# A nanobody against an RNA ribose methyltransferase domain protein

A leucine on one of the target's helices forms a hydrophobic knob around which the starting nanobody gathers its CDR2 side chains. The target is an RNA 2-O ribose methyltransferase substrate binding domain-containing protein from Enterococcaceae. Nothing here is measured in a lab: the structures and the effect of each mutation are all computed predictions.

Target sequence: MKRIESLTNQWVKDTKKLHKKKYRDLTNKFIIEGEHSVQEAIESHADIDVIVTTDEGIETYQSLLDDINEDNLVIVPDAILKQLSELPTPQKIIAVMNKQEESQSLGRKMLVLDTVQDPGNVGTMIRTADAAGYDQVILGEGCADVYQSKVQRALQGSQFHVSILTNVNLIQWINEVKEKNIVTIATALDETAMSYTEIGEQSSVAIVMGNEGQGVSQNILTLVDKKVYIPMKGKAESLNVAVAAGIVMFEI

Starting nanobody (VHH): QVQLQESGGGLVQAGGSLRLSCAASGRTSSLYIMGWFRQAPGKEREFVAAVFPNTGVTYNADSVKGRFTISRDNAKNTVSLQMNSLKPEDTAVYYCAASRGLEFEPGYFDYWGQGTQVTVSS

Predicted starting complex, target first:
Amino acid sequence: MKRIESLTNQWVKDTKKLHKKKYRDLTNKFIIEGEHSVQEAIESHADIDVIVTTDEGIETYQSLLDDINEDNLVIVPDAILKQLSELPTPQKIIAVMNKQEESQSLGRKMLVLDTVQDPGNVGTMIRTADAAGYDQVILGEGCADVYQSKVQRALQGSQFHVSILTNVNLIQWINEVKEKNIVTIATALDETAMSYTEIGEQSSVAIVMGNEGQGVSQNILTLVDKKVYIPMKGKAESLNVAVAAGIVMFEI
Amino acid sequence: QVQLQESGGGLVQAGGSLRLSCAASGRTSSLYIMGWFRQAPGKEREFVAAVFPNTGVTYNADSVKGRFTISRDNAKNTVSLQMNSLKPEDTAVYYCAASRGLEFEPGYFDYWGQGTQVTVSS
Repeated sequence: MKRIESLTNQWVKDTKKLHKKKYRDLTNKFIIEGEHSVQEAIESHADIDVIVTTDEGIETYQSLLDDINEDNLVIVPDAILKQLSELPTPQKIIAVMNKQEESQSLGRKMLVLDTVQDPGNVGTMIRTADAAGYDQVILGEGCADVYQSKVQRALQGSQFHVSILTNVNLIQWINEVKEKNIVTIATALDETAMSYTEIGEQSSVAIVMGNEGQGVSQNILTLVDKKVYIPMKGKAESLNVAVAAGIVMFEI
Repeated sequence: QVQLQESGGGLVQAGGSLRLSCAASGRTSSLYIMGWFRQAPGKEREFVAAVFPNTGVTYNADSVKGRFTISRDNAKNTVSLQMNSLKPEDTAVYYCAASRGLEFEPGYFDYWGQGTQVTVSS
């Protein structure tokens, strides 16, 4: 069991850099925070570099840590844990993770994100896809980086339950999906869209959700097999994209 | 706990080539960097080349750029240094090293091999 006591320790400085995309891309490493996310990583046998905790955390998270090799454990003072965290009042457990290889196989039920830029929305949509029984989430170019800590907090470990592809060229990807005879659906508010309730449950499907302000891009709308909308029953003109995704995924 | 084992050192004439190999064992998933340092008699240990095993990104010291090539095995547990166009000033003990951090200074490397002698005769 290793202890690091100095705020100027080089490992602490280098590990903190993982909050920046440049260094995550260079190392294929990222950080997750909190008991739930770390538990999901352990239970899924994810590739954990190291778990970082405090003396209090050893006691608090004892049952979680009992099966962890002491060589994978680093104990730090609260001040150092706070430096490694992006939260003002962090739980006293963090893990440094190695990124998993992205699967090249198509899933059965897939959620596709076209330029979803808010980290909270991306994380929520991944978690909701997991809950709805969707097995793959496709992040197109321009989506928020899935490995940033805000997305990681919002998805609550669901990244270990579903296949995630990042930085995908959506036009090429949708054409490949259509060649496999998988139905492609996008949300849209135009005259040719049908109510989402009219589609029915699909054994295989790709559902495209769009940018928070602009919706699904026009060239994707012309490419997909079907367009759907959620009928508003009140005066609101639209829903948050993550909420809309949840409504559609649980129906289709 | 990572253990490093070098191989491939020896005697070679100037202009010749050698290939060094470093096998890593143990908890290699914690590594950010693997690389090579060298130490000539009477000199300080100096950086030669490094690779980020997770991504394959490489860096070479200016003194060996264009002559030495670091590479990793696809399993990322073996790192090699191909040394071409060797000069007498390349004569040194070459050390494999590995780090859990991003710095190339010798003081920041956590794990070291025993070293292998490379001698370049004129």

Numbering runs sequentially along each chain and follows no antibody scheme. Mutations are always in the binder. Each variant is made from and compared with the reference, the best design so far.

## CDR3 and the edge of CDR1

S30G with E103D is predicted to be very damaging. In the starting design, binder S30 only grazes target K29 and D49. Binder E103 rests against target Q10 and forms a salt bridge with K17, but it also lies near the like-charged D14. Aspartate keeps that charge on a shorter arm, while glycine may loosen CDR1. The variant cannot be placed reliably on the target, and either mutation could be responsible.

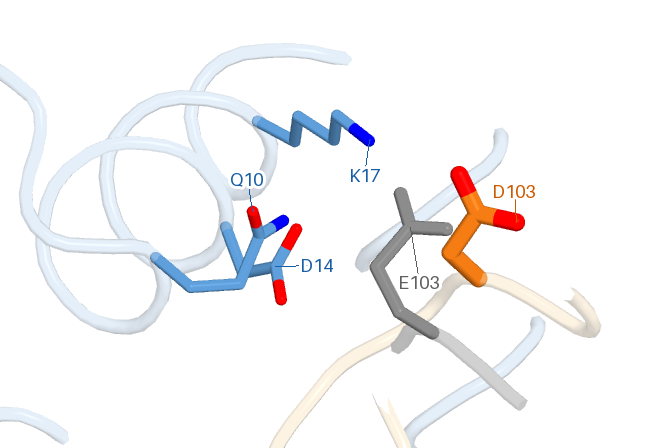
E103D is shown beside target Q10, D14 and K17, with the old side chain in gray, the new one in orange and target residues in blue. Dashes in these pictures mark polar contacts in a single prediction; the description keeps to bonds found in a majority of the models.

With S30K and L102R, the modelled interaction gets much weaker. Binder L102 lies against target D14, K17 and Y23, and its backbone hydrogen-bonds to D14. Arginine would bring positive charge toward target K17, as lysine at position 30 would toward target K29. Repulsion is plausible, but there is no dependable binding geometry to confirm it.

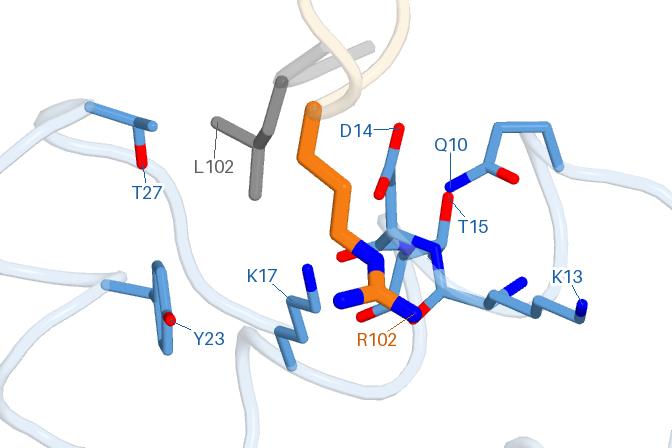
L102R is laid onto the earlier design's pose, near target D14, K17 and Y23.

## CDR2 and the surface around target L26

V57I is predicted to be advantageous. Both valine and isoleucine sit against target L26, so the partner stays the same. The extra carbon probably covers the leucine a little better while keeping the β-branched shape. V57I is carried forward, and this variant becomes the reference.

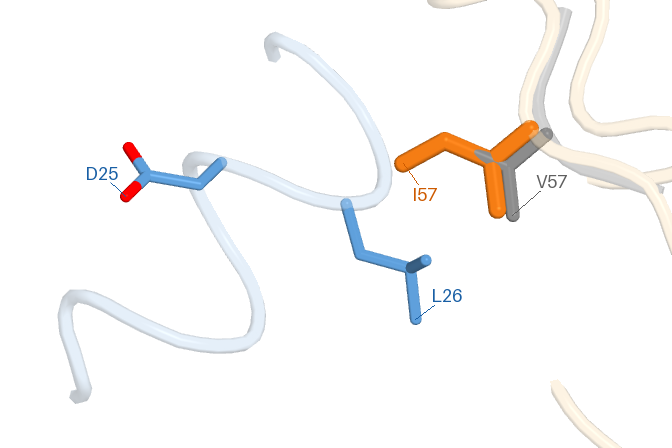
V57I is shown beside target D25 and L26.

Combining L31F and N54Q is predicted to destabilize the complex severely. Binder L31 merely brushes target K29, whereas binder N54 hydrogen-bonds to the backbone of target T27, to N98 and, through its own backbone, to N28. Glutamine offers the same amide on a longer arm and may overshoot these partners. No convincing docked structure emerges, and a contribution from L31F cannot be excluded.

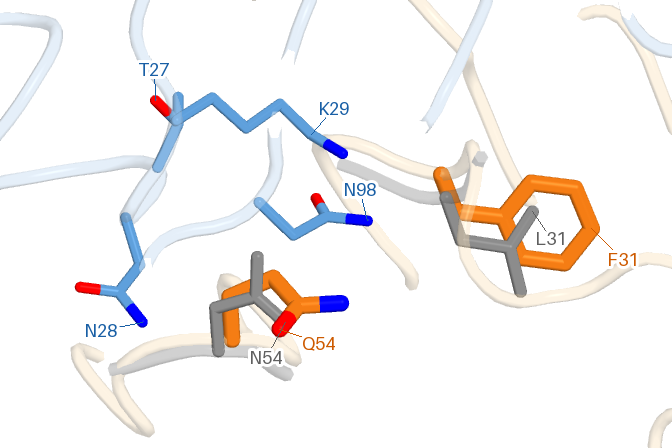
N54Q and L31F are shown with target T27, N28, K29 and N98.

## The central patch and its flanks

R100D together with L102D is predicted to be very harmful. Binder R100 sits close to target K2, so reversing its charge looks attractive on paper. Aspartate at 102, however, would replace the leucine's packing against target D14, K17 and Y23 with a negative charge beside D14. That cost may dominate, though the new contacts are too uncertain to read.

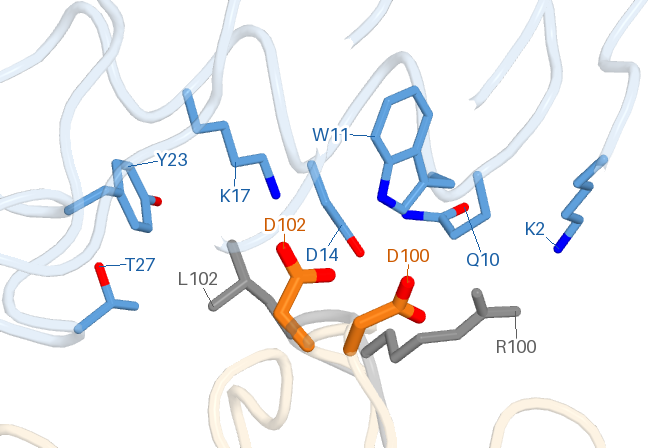
L102D and R100D are laid onto the earlier design's pose, near target K2, D14, K17 and Y23.

Y32T and F52L make the modelled interaction far weaker. In the reference, binder Y32 leans on target T27 and K29, and binder F52 covers target L26 and T27. Both rings give way to smaller side chains, and the nanobody finds no well-defined position. Lost packing around target T27 is a likely cause.

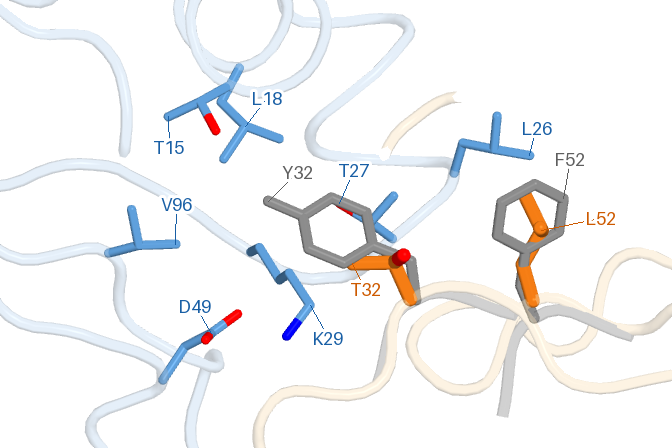
Y32T and F52L are laid onto the earlier design's pose, near target L18, L26, T27 and K29.

L102I alone is predicted to be highly damaging. Isoleucine matches leucine in size and hydrophobicity, yet the fit against target D14, K17 and Y23 is no longer predicted with any confidence. Branching next to the backbone may disturb that packing or the backbone hydrogen bond to D14. Together with the arginine and aspartate variants, this suggests a need for leucine's particular shape.

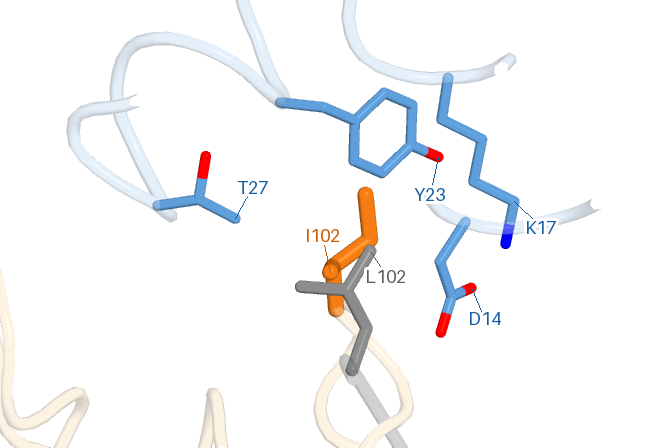
L102I is shown with target D14, K17, Y23 and T27.

The pair S30N and T55V is predicted to destabilize the complex greatly. Binder S30 has only glancing contacts, but binder T55 nestles against target L26, T27 and N28 and hydrogen-bonds to the L26 backbone. Valine has nearly the same shape without the hydroxyl. Losing that bond is a reasonable guess, although S30N comes with it and the variant's placement is unresolved.

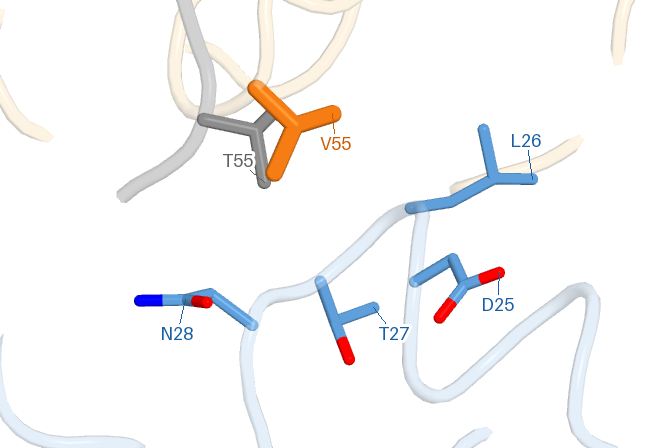
T55V is shown with target D25, L26, T27 and N28.

With Y32F and R100F, the modelled interaction weakens sharply. Position 32 keeps the ring that meets target T27 and K29 in the reference, and position 100 sheds its like charge near target K2. Even so, no reliable complex is predicted. The contacts do not explain this result.

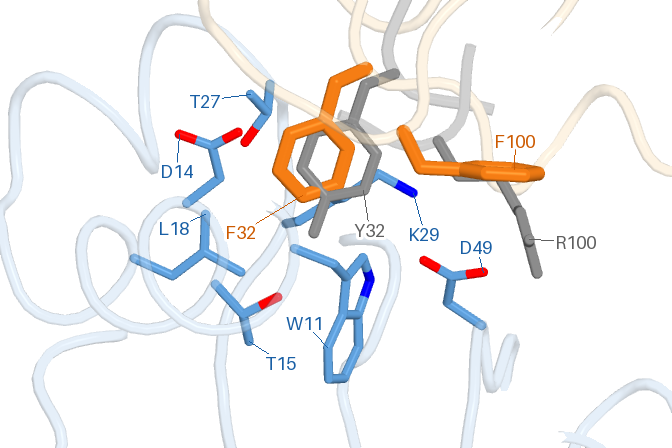
Y32F and R100F are shown with target W11, D14, T15, L18, T27 and K29.

G101N is predicted to be strongly harmful. Binder G101 makes only slight contact with target D14, but it directly precedes L102. Glycine may allow a backbone turn or a close approach that asparagine cannot. This remains an inference, since the variant has no trustworthy bound structure.

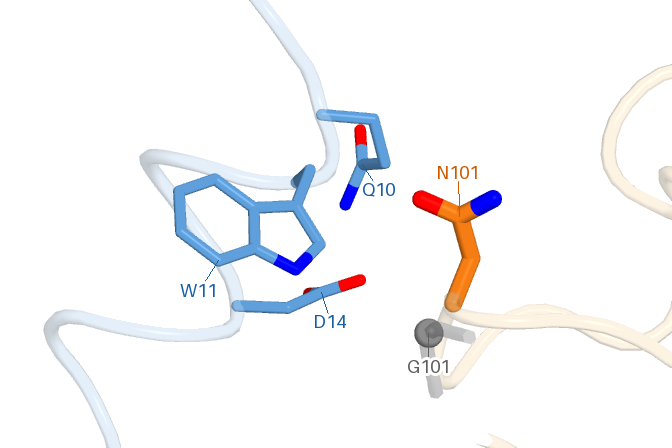
G101N is shown beside target Q10, W11 and D14.

L31F paired with R100Y is predicted to be very damaging. Here the nanobody still has a defined position on the target. Binder F31 skims target K29 as leucine does, and position 100 trades its proximity to target K2 for a light touch on W11. Elsewhere, binder Y32 gains a hydrogen bond to target T15, while binder N54 loses its backbone bond to target N28. The new rings add little packing and may shift the loops, but these modest changes do not clearly account for so large a drop.

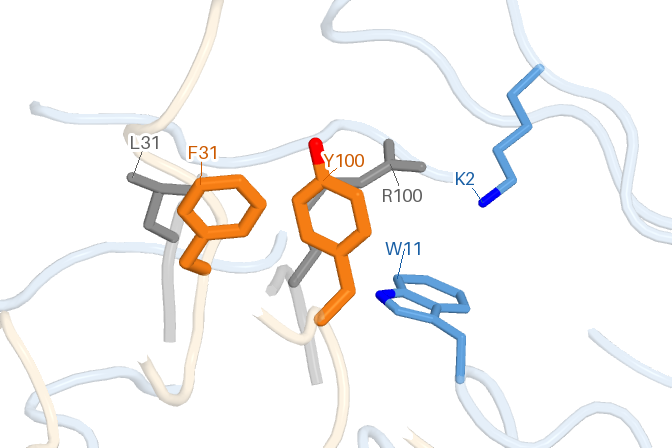
R100Y and L31F are shown with target K2 and W11.

## Anchoring side chains in CDR1 and CDR2

R27L leaves the modelled interaction much weaker. Binder R27 lies along target D71 and N72 and hydrogen-bonds to N72 and the backbone of D49. A leucine side chain is shorter and cannot donate hydrogen bonds. That probably explains why this variant settles into no clear binding mode.

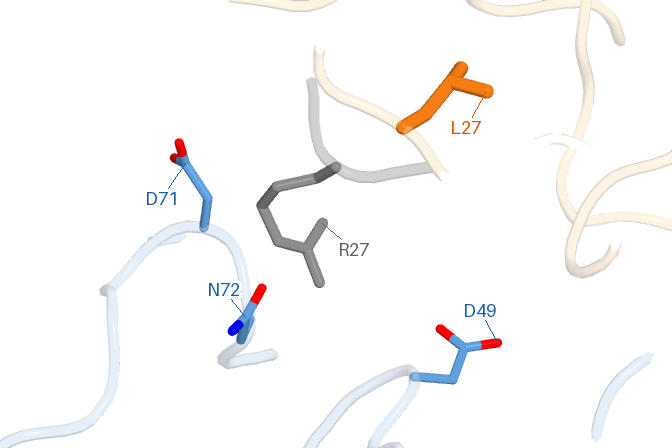
R27L is laid onto the earlier design's pose, near target D49, D71 and N72.

F52Y is predicted to destabilize the complex badly. The ring of binder F52 rests on target L26 and T27, and adding a hydroxyl is enough to make the docking uncertain. There may be no room or polar partner for that group. The earlier variant carrying F52L is also consistent with a close fit for phenylalanine.

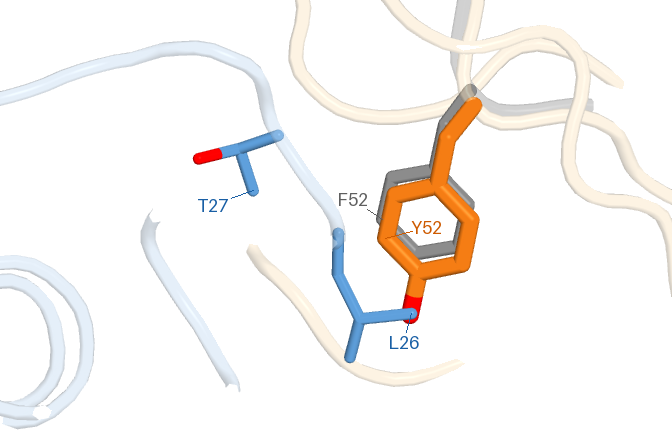
F52Y is shown against target L26 and T27.

## The polar rims near target D14 and N98

E103G with P106A is predicted to be helpful. In the current reference, binder E103 touches and hydrogen-bonds to target Q10 and remains near the like-charged D14, without the starting design's salt bridge to K17. Glycine gives up the Q10 contacts and only grazes D14. Neither proline nor alanine at 106 makes a steady contact with the target.

Relief of charge repulsion is a plausible reason, and it fits the earlier E103D variant, which keeps the charge. Altered CDR3 flexibility could also contribute, so neither mutation can take sole credit. Both join V57I in the new reference.

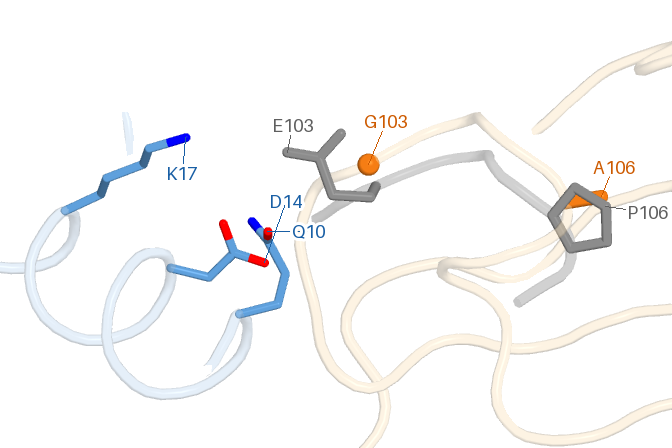
E103G and P106A are shown with target Q10, D14 and K17.

S29F is predicted to be severely harmful. Binder S29 uses its backbone to hydrogen-bond with target K29 and N98. Phenylalanine has the same backbone groups, but its bulk probably prevents the close approach those bonds require. The variant yields no credible arrangement on the target.

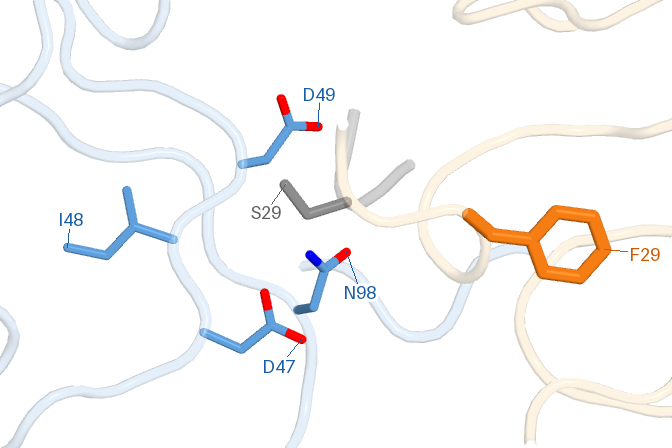
S29F is laid onto the earlier design's pose, near target D47, I48, D49 and N98.

## The whole interface

The best design carries V57I, E103G and P106A. Its modelled interaction is much stronger than that of the starting nanobody, although the interface is predicted with only moderate confidence.

Final sequence: QVQLQESGGGLVQAGGSLRLSCAASGRTSSLYIMGWFRQAPGKEREFVAAVFPNTGITYNADSVKGRFTISRDNAKNTVSLQMNSLKPEDTAVYYCAASRGLGFEAGYFDYWGQGTQVTVSS

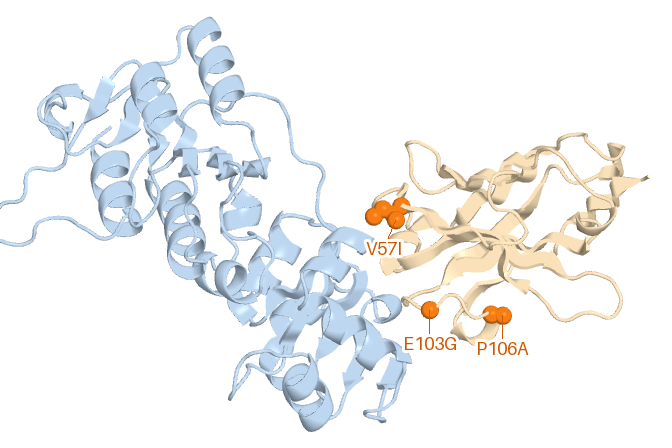
The final complex is shown with the target in pale blue, the binder in pale orange and the side chains that differ from the start as orange spheres.

The predictions favor a binder whose CDR2 closely fits target L26 to N28. That means phenylalanine at 52, isoleucine over valine at 57, and short hydrogen-bonding side chains such as N54 and T55. In CDR1, they favor a long hydrogen-bond donor, R27, toward target D49, D71 and N72. They also favor a small residue at 29, whose backbone meets target K29 and N98, and the ring of Y32 over target L18, T27 and K29. The case for binder Y32, N54 and T55 is less direct, resting on contacts and paired mutations.

In CDR3, the favored pattern is leucine at 102 against target D14, K17 and Y23, flanked by glycines, with alanine at 106. Binder Y108 rests on target Q10 but is untested. The changes to avoid are added bulk at binder positions 29 and 101, a hydroxyl on the ring at 52, β-branching at 102, loss of hydrogen bonding at 27 and, probably, negative charge beside target D14.